Interviewer: A histidine sits on a strand of our target, an alpha/beta hydrolase from Alteromonadales, in a stretch rich in tyrosines. The binder facing it is a nanobody, numbered sequentially rather than by an antibody scheme.

The target sequence is MVPPYARKDVQIEARPSTENSPEIFGKADLFLSFIENELIPFIENKYSINDNRVLSGFSAGGSFVLYTIVTKPELFNGYFAFSPAAWYDNSIVVQNFKNGLTELSGKPLFLYLSIGGNENEIITGSFKGLLSAIESNAPVNFYYAHHYSENVGHSENPYYSVPKALLAYYEFREKYNTYQPSQVM

The starting binder is QVQLQESGGGLVQAGGSLRLSCAASGGTISSYSMGWFRQAPGKEREFVAASSGLTGSTYYADSVRGRFTISRDNAKNTVYLEMNSLKPEDTAVYYCAASEIYYSYPSFPGLYDFWGQGTQVTVSS

How do they meet?

Designer: That histidine is the target's His146. The binder's CDR3 pairs backbone to backbone with it and Tyr144, and reaches the helix running through Lys164 and Lys175. CDR2 meets another helix at Leu131 and Glu135. All structures and effects here come from prediction, not measurement. Each round mutates the template, the best binder so far.

Interviewer: Is binding diminished by p.Leu111Phe, in CDR3?

Designer: No, predicted binding is about the same. The ring rests on the target's Glu171, as leucine does. The pose shifts, gaining contact with the target's Tyr179 but losing hydrogen bonds to its His147 and Ala168. The template stays.

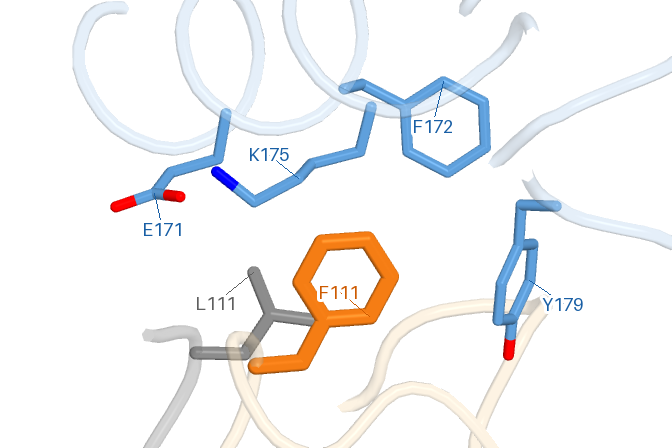
The mutation p.Leu111Phe near target Glu171, with the old side chain gray, the new one orange and target residues blue. The close-ups each come from a single predicted structure, whose polar contacts are dashed; the text goes by what most predictions agree on, which may be fewer bonds.

Interviewer: Which way, if any, does p.Tyr102Pro/p.Tyr105Phe move binding?

Designer: Sharply downward in the prediction, with no reliable pose. In the template, Tyr102 pairs with the target's His146 backbone and Tyr105 lies among target aromatics. Proline lacks a backbone NH and could disrupt that pairing, though neither mutation is isolated.

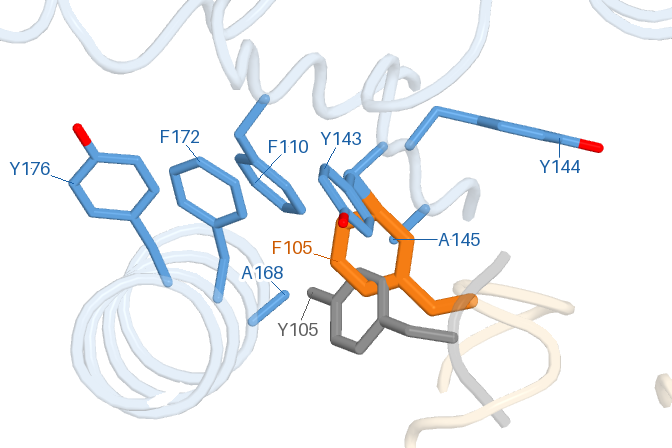
The mutation p.Tyr105Phe by target Tyr143, Phe172 and Tyr176.

Interviewer: Describe the change in affinity from p.Tyr102Leu.

Designer: Predicted affinity falls. Leucine keeps the backbone bond to the target's His146 but loses the packing against Tyr144, and the binder's Glu100 and Tyr105 lose contacts too. A ring probably spans those two target residues better.

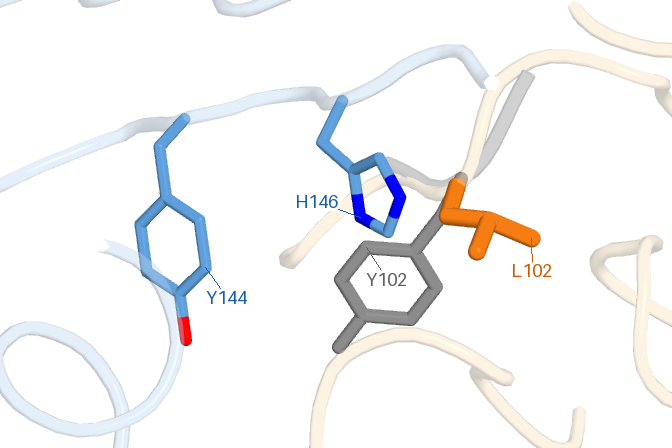
The mutation p.Tyr102Leu beside target Tyr144 and His146.

Interviewer: What happens with p.Ser31Ala, in CDR1?

Designer: Binding is expected to stay level. Serine only grazes the target's Glu150, and alanine makes no lasting contact, so there seems little to lose. The template is unchanged.

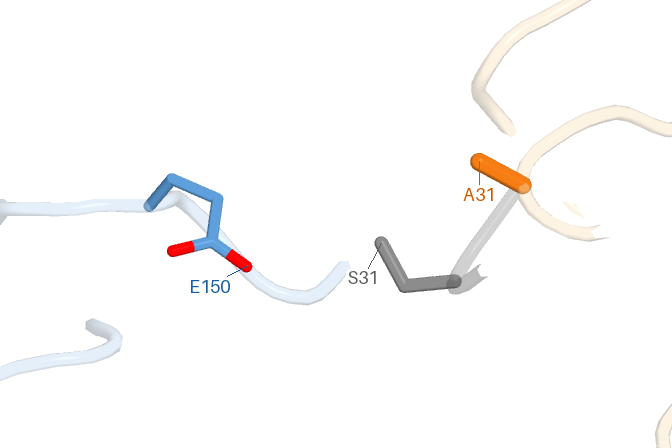
The mutation p.Ser31Ala near target Glu150.

Interviewer: Rate p.Ser31Asp/p.Tyr105Gly/p.Leu111Phe: helps, hurts or neutral?

Designer: It hurts predicted binding badly, leaving no dependable pose. Glycine removes the ring lying against the target's Phe110, Tyr143, Phe172 and Tyr176, while aspartate brings a like charge toward Glu150. Either could be responsible; p.Leu111Phe alone is neutral.

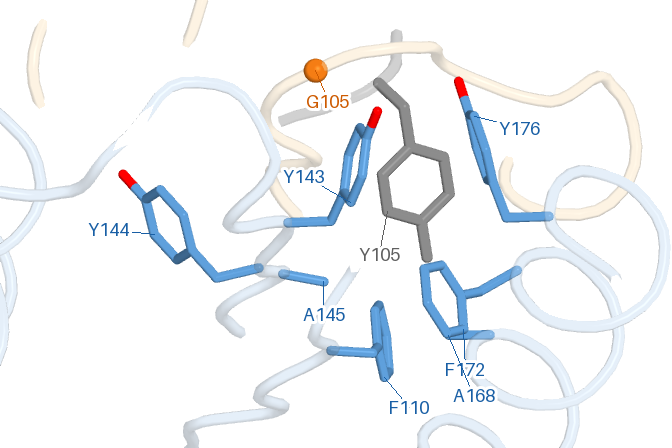
The mutation p.Tyr105Gly by target Phe110, Tyr143, Phe172 and Tyr176.

Interviewer: Does p.Leu54Tyr/p.Tyr102Glu/p.Phe108Glu loosen the binder's hold?

Designer: No, the modelled hold is about the same, so the template stays. In CDR2, Tyr54 extends from the target's His146 to Phe127, Lys128, Leu131 and Tyr148. The binder's Glu102 gives up Tyr144 but adds a hydrogen bond to His146, and its Glu108 forms a salt bridge with Lys175. Gains may offset the lost ring.

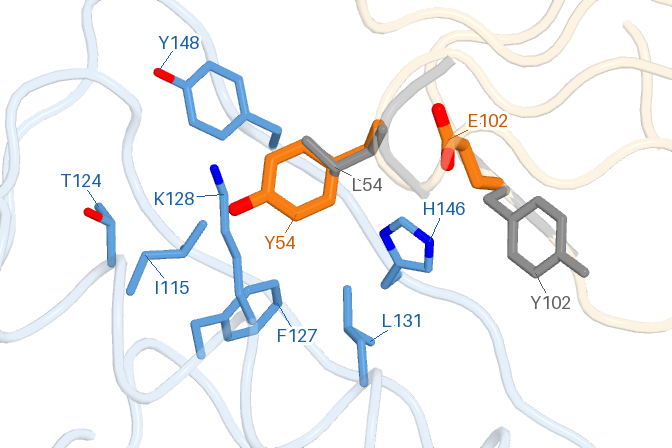
The mutations p.Leu54Tyr/p.Tyr102Glu near target Lys128, Leu131, His146 and Tyr148.

Interviewer: Is binding weakened by p.Ile101Glu?

Designer: Yes, greatly in the prediction, and no convincing pose emerges. This CDR3 isoleucine lies against the target's His147 and Lys164. A nearby lysine might seem to invite an acid, but the spot probably needs nonpolar packing.

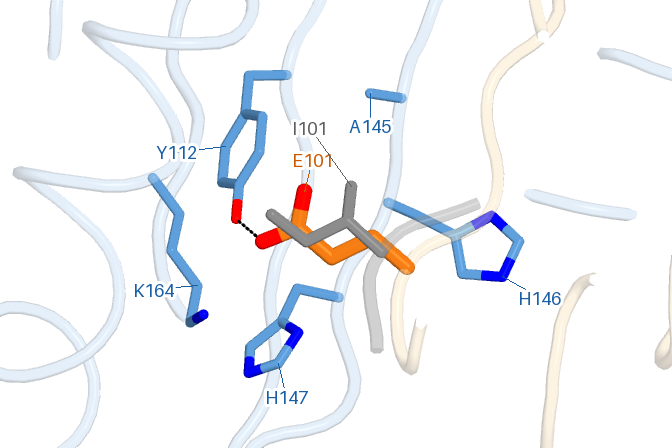
The mutation p.Ile101Glu by target His147 and Lys164.

Interviewer: In what direction does p.Ser52Asp/p.Tyr102Phe/p.Phe108Ile take binding?

Designer: Upward, by prediction, and this becomes the template. In CDR2, Asp52 hydrogen-bonds to the target's His146, which serine only brushes. The binder's Phe102 keeps tyrosine's packing and backbone bond, and its Ile108 still rests on Lys175. The new hydrogen bond is a plausible cause, but the three mutations share the credit.

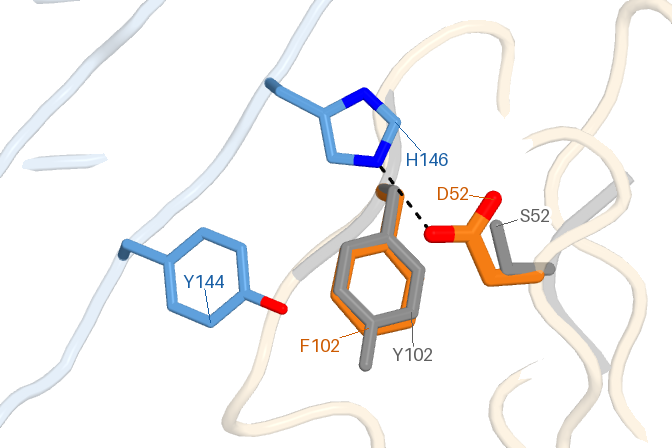
The mutations p.Ser52Asp/p.Tyr102Phe beside target Tyr144 and His146.

Interviewer: How does affinity change with p.Leu54Val/p.Tyr105Phe?

Designer: Predicted affinity rises, and both mutations join the template. Val54 adds the target's Lys128 to its contacts with Leu131 and His146. Phe105 loses the hydrogen bond to the target's Ala168 backbone but keeps its aromatic neighbors, so the hydroxyl seems dispensable. The binder's Ser31 now touches Tyr148, although its Asp52 sits near the like-charged Glu135.

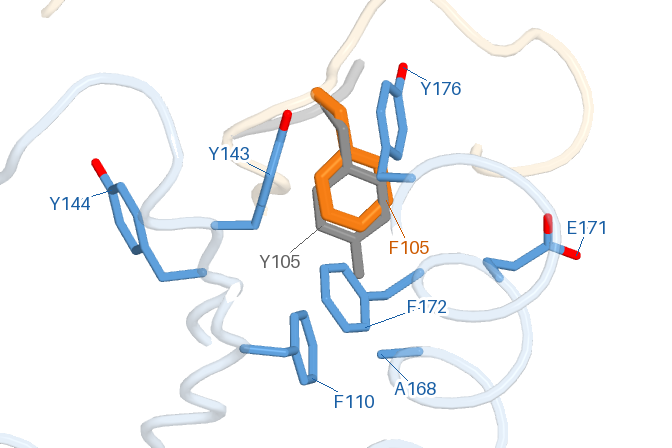
The mutation p.Tyr105Phe among target Phe110, Tyr143, Phe172 and Tyr176.

Interviewer: What happens when the binder carries p.Ile101Tyr/p.Tyr103Met?

Designer: Binding is predicted to deteriorate severely. Tyr101 keeps isoleucine's partners and reaches the target's Ala168, while Met103 gives up Ala168 and retains only Ala145. The binder's Ser31 loses Tyr148 and a hydrogen bond to Glu150. Rearranging the bulk between strand and helix may unseat the binder.

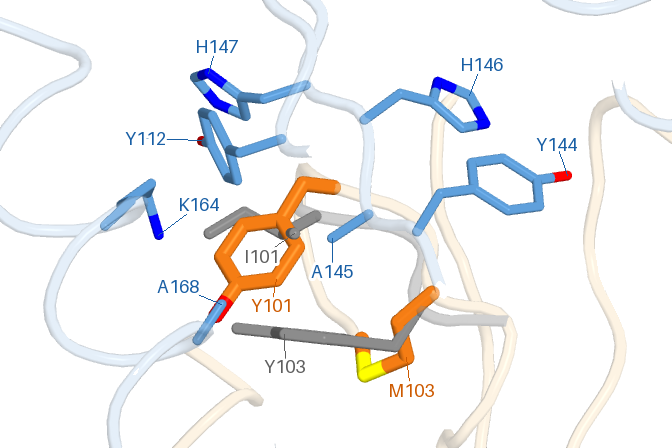
The mutations p.Ile101Tyr/p.Tyr103Met by target Ala145, His147, Lys164 and Ala168.

Interviewer: Does p.Ser104Glu help, hurt or do neither?

Designer: It hurts heavily in the model, which finds no trustworthy pose. This CDR3 serine bonds to the target's Tyr144 backbone through both its own backbone and its hydroxyl. Glutamate is probably too long, and cannot donate that side-chain bond.

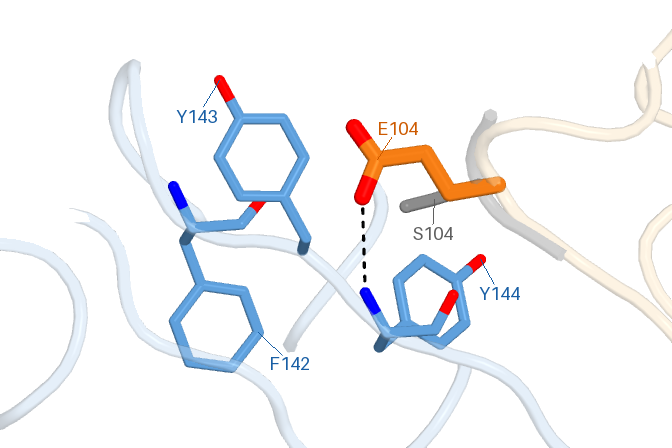
The mutation p.Ser104Glu beside target Tyr143 and Tyr144.

Interviewer: Does p.Asp52Ser/p.Val54Leu reduce the hold?

Designer: Yes, the predicted hold is reduced. Restoring these starting residues removes the hydrogen bond to the target's His146 and the packing on Lys128. That suggests at least one of the CDR2 mutations matters, even with Asp52 close to another acid.

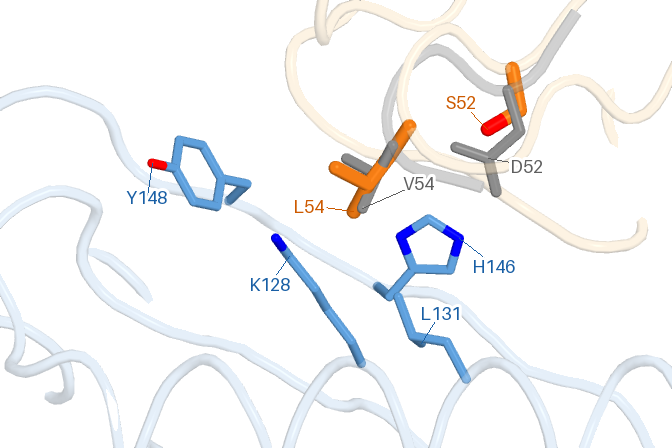
The mutations p.Asp52Ser/p.Val54Leu near target Lys128, Leu131 and His146.

Interviewer: Is binding diminished in the p.Leu111Val variant?

Designer: No, predicted binding is enhanced, making this the template. Valine hardly reaches the target's Glu171, but the binder's Tyr103 now lies against it, and Glu100 gains a salt bridge with the target's Lys164. Although Phe105 loses the target's Phe110, the smaller side chain may let CDR3 settle better.

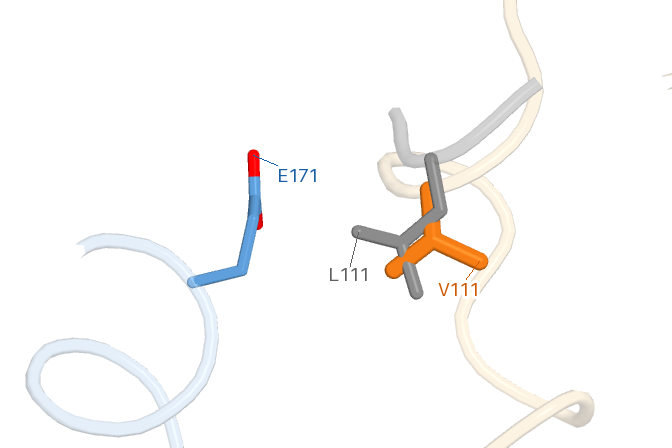
The mutation p.Leu111Val near target Glu171.

Interviewer: Where does p.Glu100Val/p.Phe102Tyr/p.Phe105Gly move binding?

Designer: Far downward, as modelled. Val100 touches the target's His147 but loses the hydrogen bond to it and the Lys164 salt bridge. Gly105 leaves Phe172 and scarcely meets Tyr143. Tyr102 keeps phenylalanine's contacts, so the other two mutations are the likelier causes.

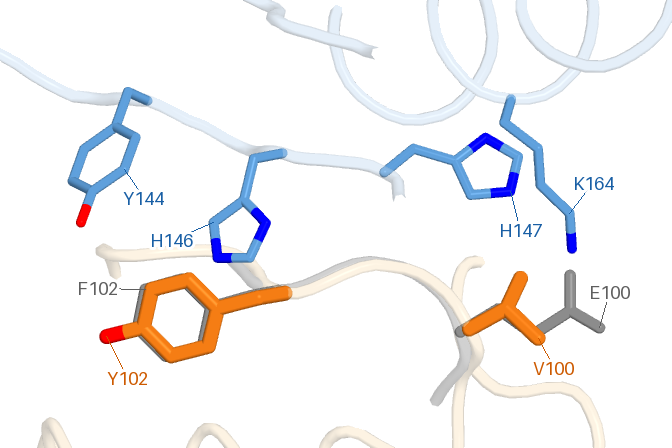
The mutations p.Glu100Val/p.Phe102Tyr by target Tyr144, His146, His147 and Lys164.

Interviewer: Describe what p.Asp52Glu/p.Glu100Gln does to affinity.

Designer: Predicted affinity falls steeply. The longer Glu52 loses the hydrogen bond to the target's His146, and the uncharged Gln100 only skims His147 and Lys164. Both swaps look conservative, but these bonds seem to depend on exact reach and charge.

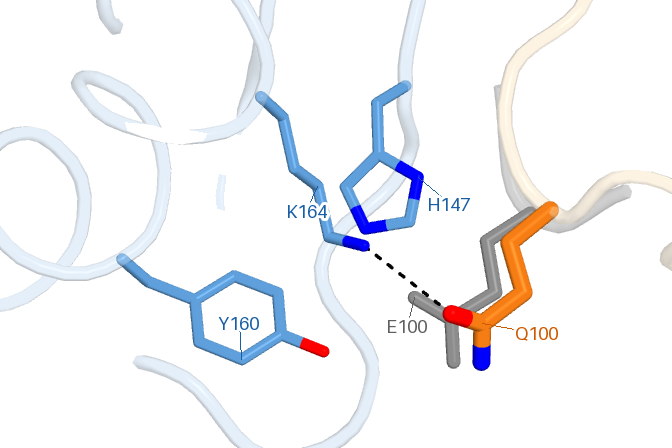
The mutation p.Glu100Gln near target His147 and Lys164.

Interviewer: What becomes of binding with p.Tyr103Thr/p.Ser104Gln/p.Ile108Val?

Designer: It is expected to deteriorate drastically, with no credible pose. Threonine removes the ring covering the target's Ala145, Ala168 and Glu171, and valine shortens the side chain facing Lys175. Glutamine, like glutamate earlier, may be too long beside Tyr144, but the effects cannot be separated.

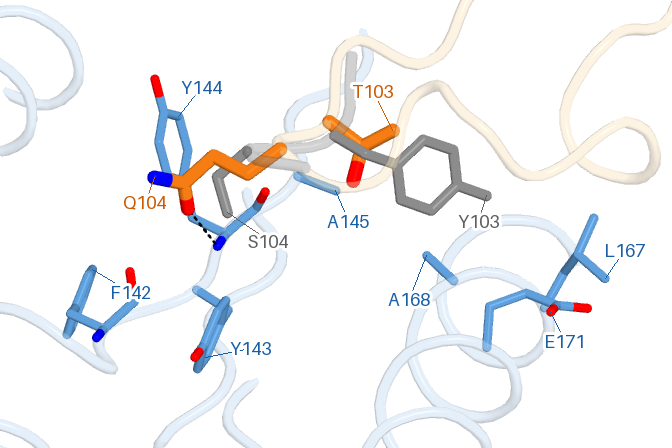
The mutations p.Tyr103Thr/p.Ser104Gln by target Tyr144, Ala145, Ala168 and Glu171.

Interviewer: How do you rate p.Asp52Ser/p.Ser57Lys/p.Phe102Lys?

Designer: It hurts predicted binding greatly. Ser52 loses the target's His146, and Lys57, in CDR2, gives up serine's hydrogen bond to Glu135 without forming a salt bridge. Lys102 keeps the backbone pairing but loses Tyr144. These losses probably add up.

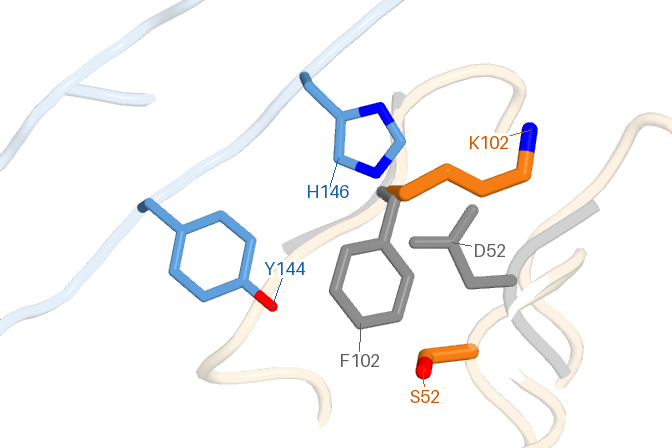
The mutations p.Asp52Ser/p.Phe102Lys beside target Tyr144 and His146.

Interviewer: Does p.Ser31Thr weaken the hold?

Designer: No, the computed hold is essentially unaffected. Threonine keeps a hydroxyl and, like serine, bonds to the target's Glu150 and rests on Tyr148. The template stays.

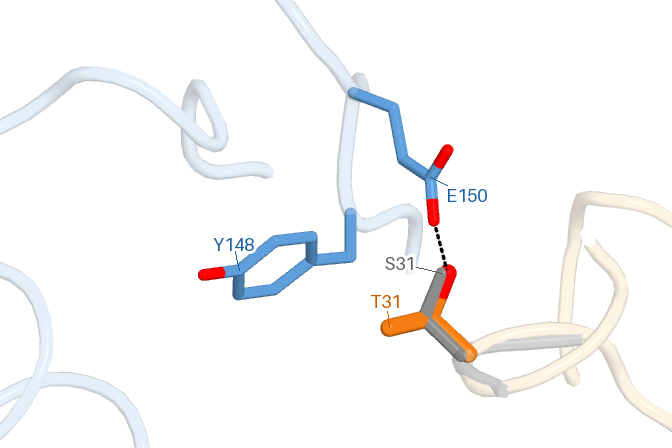
The mutation p.Ser31Thr by target Tyr148 and Glu150.

Interviewer: Which design comes out best?

Designer: The template carrying p.Ser52Asp/p.Leu54Val/p.Tyr102Phe/p.Tyr105Phe/p.Phe108Ile/p.Leu111Val. It is predicted to bind far better than the start, with a confidently modelled interface.

Its sequence is QVQLQESGGGLVQAGGSLRLSCAASGGTISSYSMGWFRQAPGKEREFVAASDGVTGSTYYADSVRGRFTISRDNAKNTVYLEMNSLKPEDTAVYYCAASEIFYSFPSIPGVYDFWGQGTQVTVSS

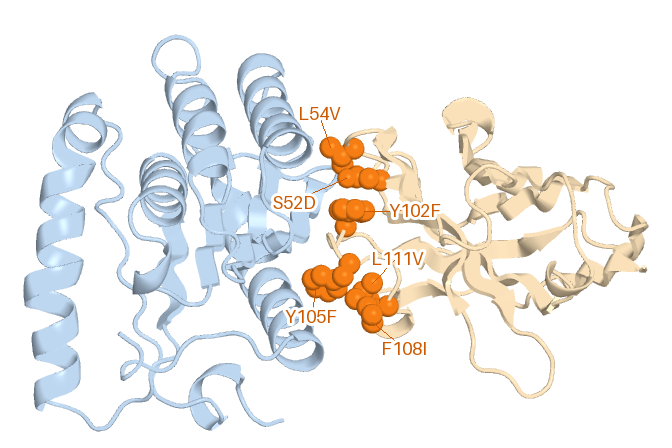
The final complex, with the target pale blue, the binder pale orange and side chains that differ from the start as orange spheres.

Interviewer: What does this target want from a binder?

Designer: The predictions favor a CDR3 whose positions 102 and 104 pair with the target's backbone at His146 and Tyr144. On the binder, they favor a small hydroxyl side chain at 104, rings at 102, 103 and 105, isoleucine at 101, and glutamate at 100 facing the target's His147 and Lys164. Valine does better than leucine at 111. In CDR2, they favor Asp52 together with Val54 around the target's His146, and Ser57 bonded to its Glu135. Binder positions 31 and 108 appear more tolerant.

They disfavor glutamate at 101 or 104 and leucine at 102. Proline at 102, glycine at 105 and loss of the charge at 100 also look worth avoiding, though each appears only alongside other mutations.